The starting design is an antibody Fv modelled against an anti-sigma factor antagonist from an unclassified Bacteroidota bacterium. Its heavy and light loops straddle a largely helical face that mixes hydrophobic and charged side chains.

Target: MEIKTEKRDSVVILSVSGRIDVNISTQLEKEVVSNIESNNINIIVDCTNLDYISSSGLRVLLLGLKKTTALKGNFILCNLNKNIAEIFDISGFTSIFKICENVEQAINSLG

Starting design: VH: EVQLVQSGAEVKKPGASVKVSCKASGYKFSLFETHWVRQAPGQGLEWMGRIEGYKGERNYAQKFQGRVTMTRDTSISTAYMELSRLRSDDTAVYYCARMFLLYWGQGTLVTVSS VL: QSVLTQPPSVSEAPRQRVTISCSGSSSNIIYDLVHWYQQLPGKAPKLLIYYGTKRRAGVSDRFSGSKSGTSASLAISGLQSEDEADYYCAAQEYSGDDEVFGGGTKLTVL

The two are predicted to dock like this:
Amino acid sequence: MEIKTEKRDSVVILSVSGRIDVNISTQLEKEVVSNIESNNINIIVDCTNLDYISSSGLRVLLLGLKKTTALKGNFILCNLNKNIAEIFDISGFTSIFKICENVEQAINSLG
Amino acid sequence: EVQLVQSGAEVKKPGASVKVSCKASGYKFSLFETHWVRQAPGQGLEWMGRIEGYKGERNYAQKFQGRVTMTRDTSISTAYMELSRLRSDDTAVYYCARMFLLYWGQGTLVTVSS
Amino acid sequence: QSVLTQPPSVSEAPRQRVTISCSGSSSNIIYDLVHWYQQLPGKAPKLLIYYGTKRRAGVSDRFSGSKSGTSASLAISGLQSEDEADYYCAAQEYSGDDEVFGGGTKLTVL
């Protein structure tokens, strides 16, 4: 699994690829937390190349949402493939997260 | 509808192994984890571990490291939990549950007696 | 020992209301993901409430859940004899590892 960070103006885009399993979830948590601690409170998670997410990975996304919301920031997911979207739908997480079609839609929704 | 159907009750002697199966239906098995929870008579619920459907990666509770093996066969949407070197305090009902524990199997009683 | 603390037992008369609490000793519990299960003798746990407050389809509206940043609660109103059971809370932790359960609460309807 690979996490790439890109800064665009007032947002940070975390691009995740491959699988977010139990072991990789710690790496994602580190990246999310370090960005928030650096005052990057608008985070977009780009899931274009995400193939699988574990319960530990979903926990990290919830942590990111909680921390950014507490700082009046935003935590947006985008580019979910059909399998990831199905995990979110069946698990009931679709109504918890803001989910956009793509990165540009996510950026445009900030305001 | 989501269903998890487990194999039948087992009686084992100390030192043996038991393998419990959990057949899933009503969802894409490969997208979800299967968790295993046990309950000894008169006791509370105890999480044993999980296995993901996609590549079969697993995470076990520390108490069971070295004695438990979780596997799955995606072609038949079935997860397995094997517990080795059984002892009498392993007597319990063993449950499988889907990721986030919203859906549970019916339970499998494993009795370990000499 | 349970990461989540529940009272070991509660009792109340028929048609009354009872509340069962669930809390961890740290801020690491994700109370937004707390589930409540009813376990009748000899049966598998049955999901009543999920994500703190959402009632499973087919579960009576006599059951309700509530949550805060430090605890979760299950309330049962209009108590009936068939509500006698063990009740468990379950949750995840922010520092992801095992699923965690409360020790269970035995409800007796007097």

Numbering runs sequentially along each chain, without an antibody numbering scheme. Heavy Glu33 and Arg50 hydrogen-bond to target Ser55, while heavy Phe100 and light Tyr51 rest against target Ser91 and Phe93. Heavy CDR2 faces target Arg19, and the light chain reaches target Arg59, Leu62 and Lys66.

All structures here, and all verdicts on whether a mutation helps or hurts binding, come from computation rather than experiment. Each round mutates the best design so far, called the parent sequence.

What does light Q92S/Y94I do? Gln92 grazes target Ser55 and Arg59, while Tyr94 packs against target Leu63 and Lys66 and bonds to Arg59 through its backbone.

Prediction: The complex is about as stable as before, so the parent sequence stays. Ser92 packs against target Arg59 and Ile94 keeps only Leu63, so gains and losses may cancel.

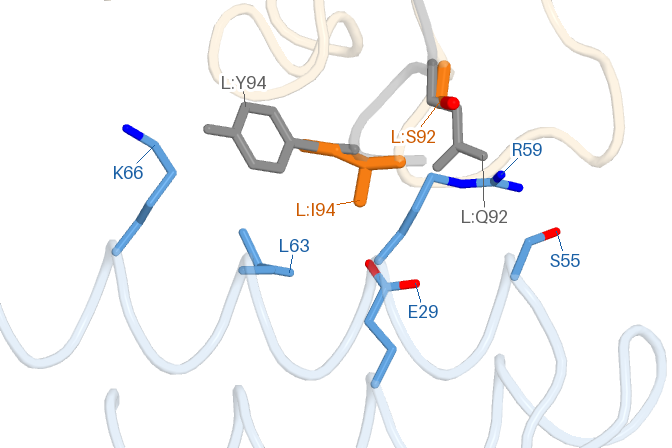
Light Y94I/Q92S near target Arg59, Leu63 and Lys66, with old side chains gray, new ones orange and target residues blue. Each close-up shows one of several predicted models, with close polar atoms joined by dashes; the text follows the consensus of the predictions, so the two can differ.

How about heavy E52D with light S95Y? Glu52 forms a salt bridge with target Arg19 and touches target Tyr52; light Ser95 has no steady contact.

Prediction: The pair is expected to stabilize the complex and joins the parent sequence. Asp52 gives up the bridge but still touches target Tyr52, and Tyr95 reaches target Glu29 and Leu63. The ring's added surface may help, though neither mutation is tested alone.

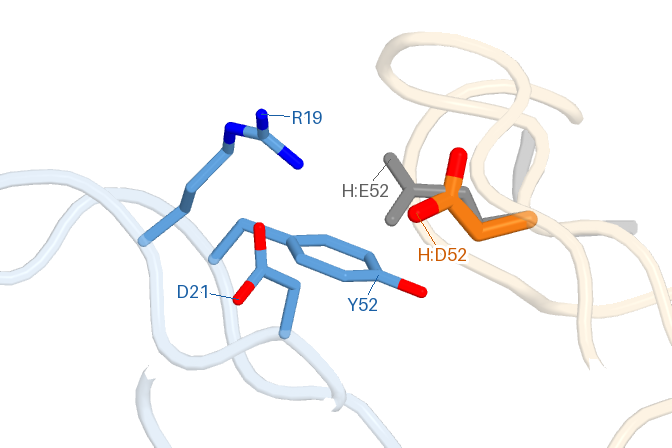
Heavy E52D near target Arg19, Asp21 and Tyr52.

What follows from light Y31N/G52D, where neither original residue steadily touches the target?

Prediction: A less stable complex. Asp52 gains a salt bridge to target Lys66 and Asn31 brushes target Leu63, but other light-chain contacts with Arg59 and Lys66 vanish, perhaps outweighing the bridge.

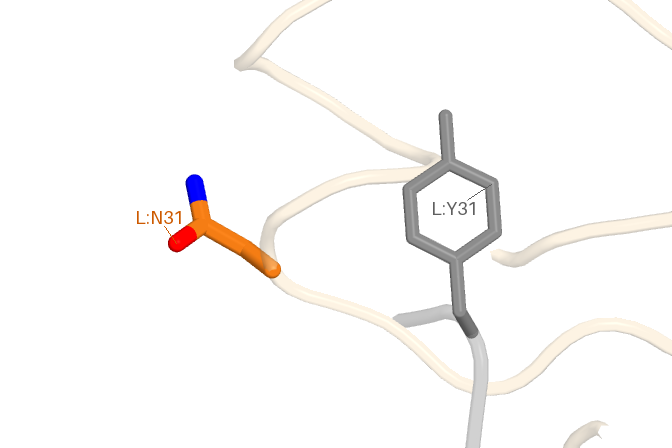
Light Y31N, with the old binder overlaid on the new pose and no target residue near enough to draw.

And heavy L31S/R50F/E57Y with light Y94S? On the target, Leu31 touches Asn83, Arg50 hydrogen-bonds to Ser55 and Ser56, Glu57 pairs with Arg19, and Tyr94 covers Leu62, Leu63 and Lys66.

Prediction: This set is predicted to destabilize the complex. Tyr57 finds target Val22, but Ser31 and Phe50 make only glancing contact, and Ser94 nothing steady. Losing the hydrogen bonds and salt bridge plausibly contributes.

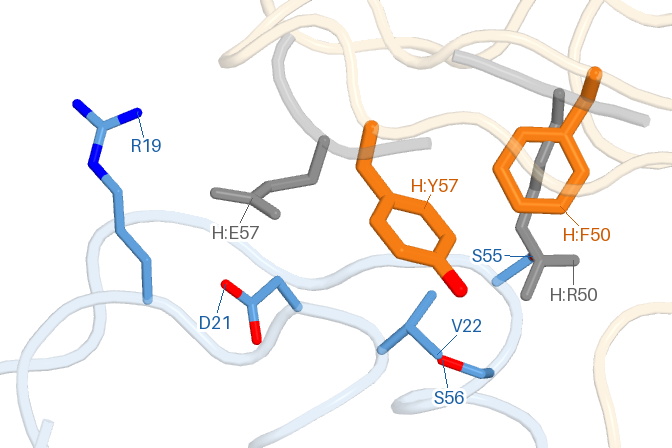
Heavy E57Y/R50F near target Arg19, Val22, Ser55 and Ser56.

What comes of heavy E33Y/D52I? Glu33 hydrogen-bonds to the side chain and backbone of target Ser55, and Asp52 lies against target Tyr52.

Prediction: The complex is strongly destabilized, and no reliable binding arrangement emerges. Bulkier, uncharged side chains may fit poorly in this polar spot.

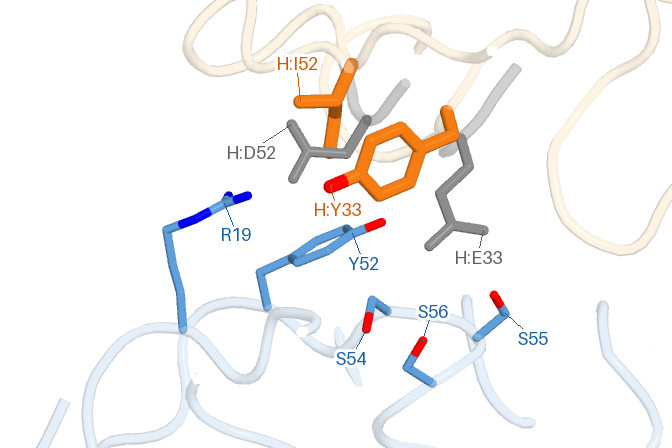
Heavy E33Y/D52I near target Tyr52 and Ser55.

How does heavy R50K/Y54D compare? Arg50 bonds to target Ser55 and Ser56, and Tyr54 packs against target Arg19 and Tyr52.

Prediction: Stability is essentially unchanged, and the parent sequence is retained. Lys50, also a hydrogen-bond donor, still reaches both serines. Asp54 forms a salt bridge with target Arg19 as heavy Glu57 loses its own, apparently an even trade.

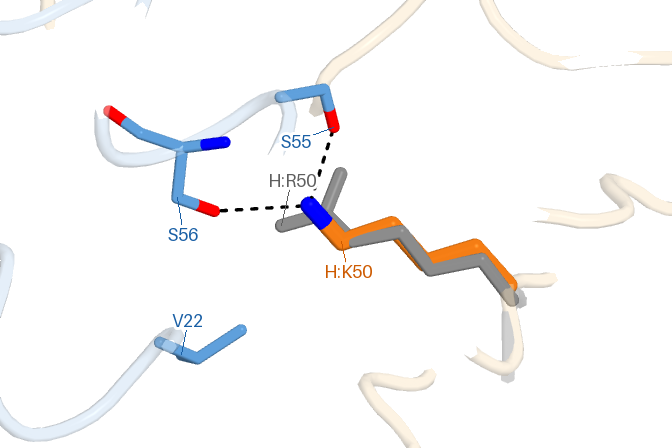
Heavy R50K near target Val22, Ser55 and Ser56.

What about heavy R50Y/D52W/E57R with light Y51P? The heavy residues engage target Ser55 and Ser56, Tyr52, and Arg19, respectively. Light Tyr51 lies over target Ser91, Gly92 and Phe93.

Prediction: Severe destabilization, with no dependable model of the complex. Added bulk, a positive charge facing target Arg19 and the lost light-chain ring could each contribute.

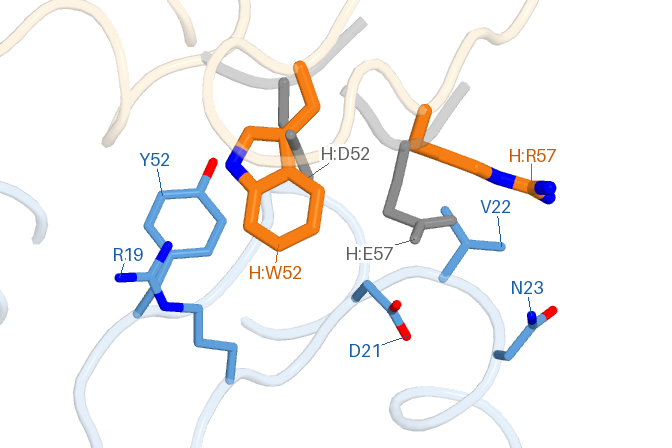
Heavy E57R/D52W near target Arg19, Asp21 and Tyr52.

Where does heavy Y54K with light Y94S/G96S/D97N lead? Heavy Tyr54 touches target Arg19 and Tyr52, and Tyr94 covers target Leu62, Leu63 and Lys66. Gly96 and Asp97 engage target Arg59 through a backbone hydrogen bond and a salt bridge, respectively.

Prediction: The modelled complex loses stability. Lys54 and Ser96 lack steady contacts, Ser94 barely reaches the target, and Asn97 replaces the bridge with a hydrogen bond. Adding positive charge and removing negative charge probably suits these target arginines poorly.

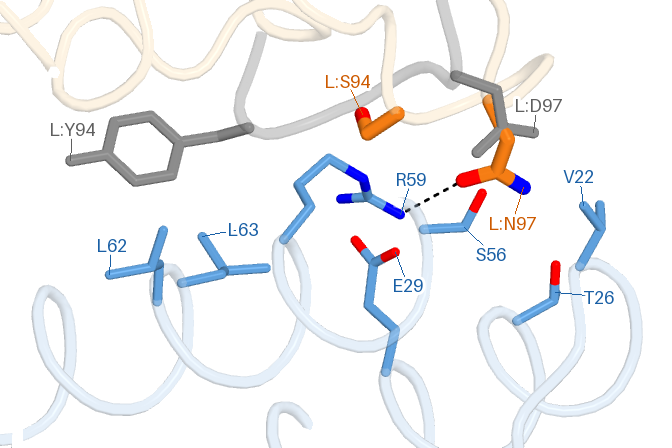
Light D97N/Y94S near target Ser56, Arg59 and Leu63.

What is the effect of heavy L31F with light L33I? Leu31 touches target Asn83, and Leu33 packs against target Leu62 and Phe93.

Prediction: Together they are predicted to destabilize the complex. Phe31 adds no new partner, while Ile33 loses target Phe93, possibly because it branches closer to the backbone.

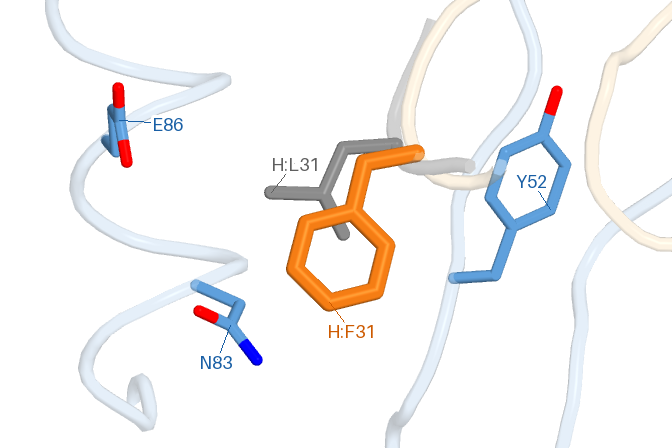
Heavy L31F near target Tyr52, Asn83 and Glu86.

How does heavy F32N/K55R/L102D with light Y31N fare? Phe32 packs against target Ile90, which Leu102 only grazes. Lys55 lies against target Arg19, and Tyr31 has no steady partner.

Prediction: The combination stabilizes the modelled complex and is carried forward. The new side chains add little directly, but heavy Lys28 and Asp52 gain hydrogen bonds to target Asn83 and Tyr52, and heavy Arg98 meets target Ile90. The benefit may therefore be indirect.

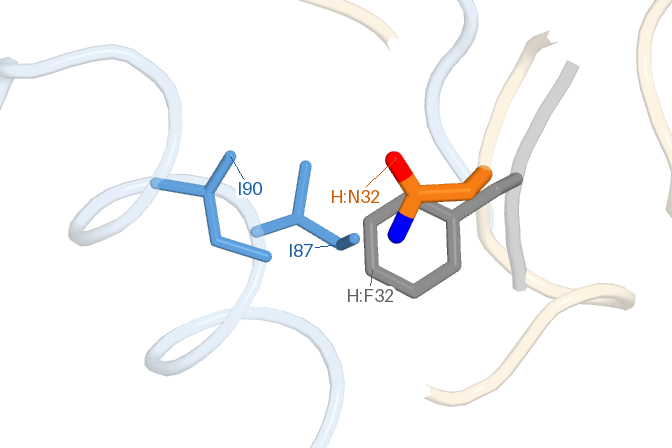
Heavy F32N near target Ile87 and Ile90.

What happens with heavy E57S/F100P? Glu57 now bonds to the backbone of target Val22, and Phe100 packs against target Ile90 and Ser91.

Prediction: Stability falls. Ser57 merely brushes target Asp21 and Pro100 keeps only Ile90, suggesting that these smaller residues lack the reach.

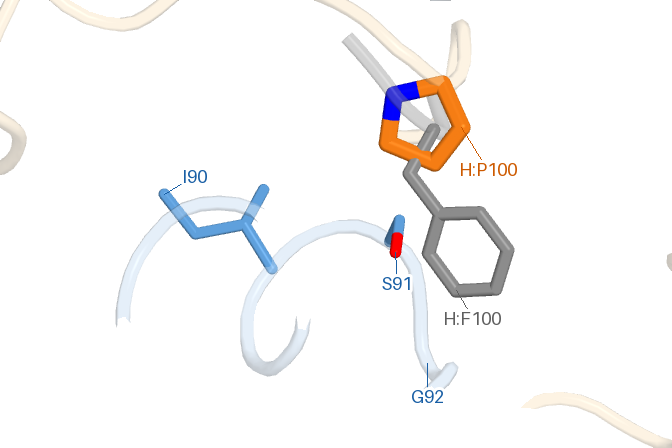
Heavy F100P near target Ile90, Ser91 and Gly92.

And heavy L31T/R98N with light L33S/G96P? On the target, Leu31 touches Asn83 and Ile87, Arg98 meets Ile90, Leu33 meets Leu62, and Gly96 grazes Arg59.

Prediction: Expect a far less stable complex. Thr31 keeps only target Asn83, Asn98 skims target Ser91, and both light positions lose contact. Salt bridges to target Glu86 and Lys66 also disappear. Reduced hydrophobic packing is a likely factor.

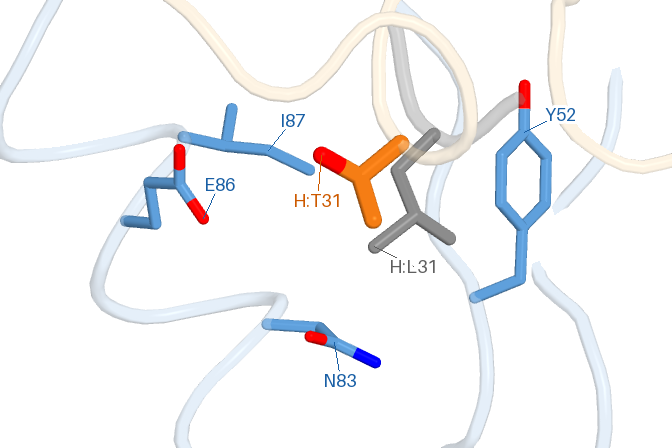
Heavy L31T near target Asn83, Glu86 and Ile87.

What does heavy F100L with light K54R do? Phe100 rests on target Ile90 and Ser91. Lys54 touches target Ser95 and Ile96, bonding to the former's backbone.

Prediction: Though conservative, the pair is predicted to destabilize the complex. Arg54 keeps the hydrogen bond but packs only against target Ile96, and Leu100 loses target Ile90. Thinner packing may be the cost.

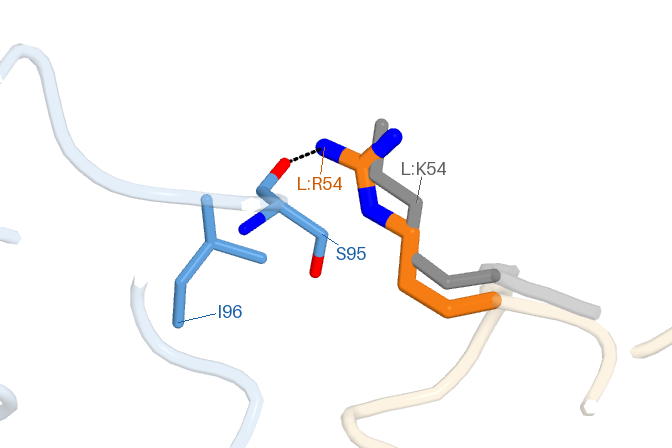
Light K54R near target Ser95 and Ile96.

How about heavy Y54L with light Y51L? Tyr54 contacts target Arg19 and Tyr52. Tyr51 spans target Leu62, Ser91, Gly92 and Ile96 and hydrogen-bonds to the Ser91 backbone.

Prediction: The complex comes out less stable. Leu54 keeps its partners, but Leu51 touches only target Gly92 and Phe93. Losing the light tyrosine's breadth and hydrogen bond seems the likelier cause.

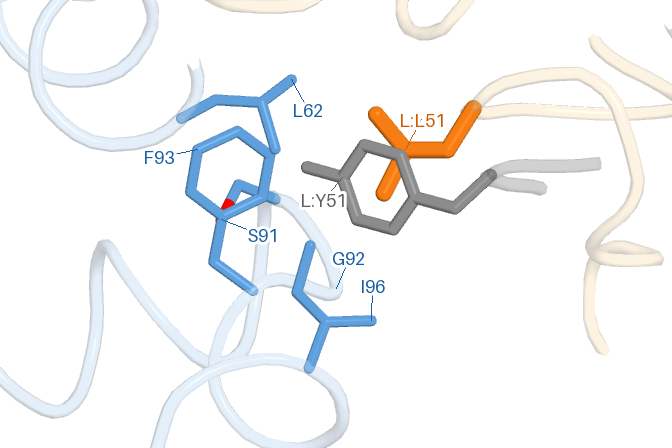
Light Y51L near target Leu62, Ser91, Gly92 and Phe93.

What results from heavy L31Y/E33L? Leu31 sits against target Asn83 and Ile87, and Glu33 hydrogen-bonds to target Ser55.

Prediction: A large loss of stability. Tyr31 preserves the packing, whereas Leu33 scarcely touches target Ser55. Alongside the earlier E33Y result, this suggests the glutamate's hydrogen bonds matter, although neither round isolates them.

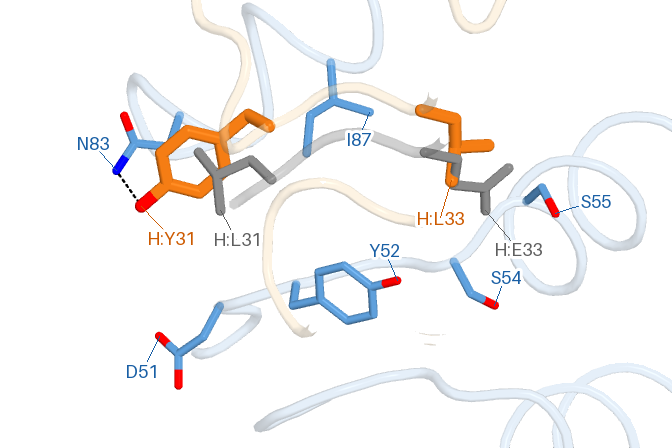
Heavy L31Y/E33L near target Ser55, Asn83 and Ile87.

What about light K54Y/Y94S? Lys54 contacts target Ser95 and Ile96, while Tyr94 touches target Leu63 and bonds to Arg59 through its backbone.

Prediction: The pair is predicted to stabilize the complex greatly and is kept. The binder shifts, with Tyr54 packing against target Leu62, Lys66 and Ile96, Ser94 barely making contact, and heavy Arg98 bonding to target Ser91. The ring probably suits the leucine, isoleucine and lysine stem around it. Y94S also appeared in destabilizing sets, so its contribution is unclear.

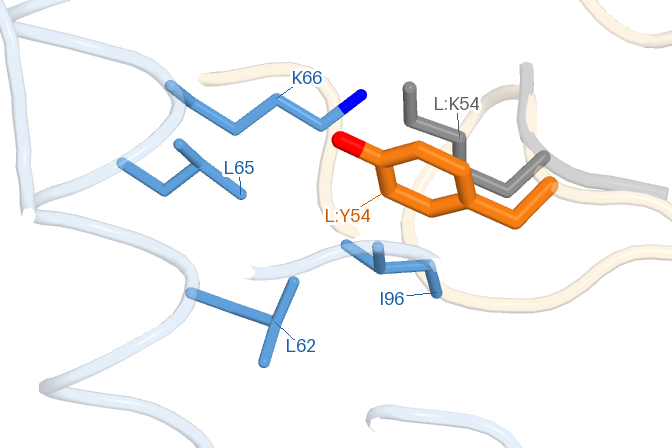
Light K54Y near target Leu62, Lys66 and Ile96, with the old binder overlaid on the new pose.

This is the best design overall, carrying heavy F32N/E52D/K55R/L102D and light Y31N/K54Y/Y94S/S95Y. Its interface is confidently modelled, and its predicted binding far exceeds the starting design's.

Final design: VH: EVQLVQSGAEVKKPGASVKVSCKASGYKFSLNETHWVRQAPGQGLEWMGRIDGYRGERNYAQKFQGRVTMTRDTSISTAYMELSRLRSDDTAVYYCARMFLDYWGQGTLVTVSS VL: QSVLTQPPSVSEAPRQRVTISCSGSSSNIINDLVHWYQQLPGKAPKLLIYYGTYRRAGVSDRFSGSKSGTSASLAISGLQSEDEADYYCAAQESYGDDEVFGGGTKLTVL

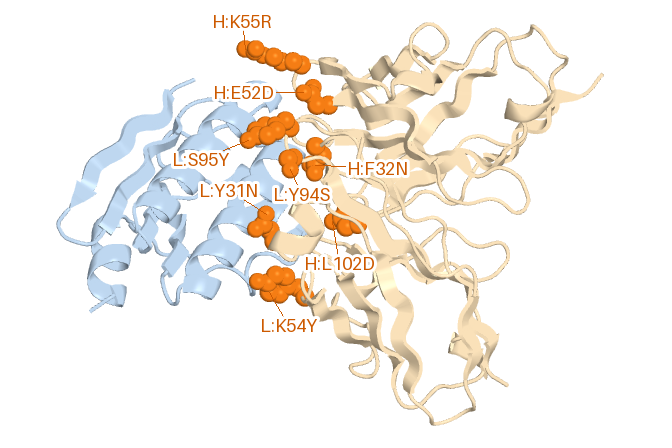
The final complex, with the target pale blue, the binder pale orange and side chains that differ from the start as orange spheres.

For this target, the predictions favor broad hydrophobic coverage of Leu62, Phe93 and Ile96, supplied by tyrosines at light 50, 51 and 54 and leucine at light 33. Nearby, they favor heavy Phe100 and Arg98 around target Ile90 and Ser91, and heavy Leu31 against target Asn83.

The polar sites appear to want matching partners: heavy Glu33 for target Ser55, light Asp97 for target Ser56, light Asp32 for target Lys66 and heavy Lys28 for target Glu86. Arginine or lysine suits heavy 50, though its serine contacts fade in the final model. The predictions disfavor bulky hydrophobic residues at heavy 33, 50 and 52, switching heavy 54 or 57 to a positive charge near target Arg19, and shrinking heavy Phe100 or light Tyr51. Because mutations always came in groups, these preferences remain inferences.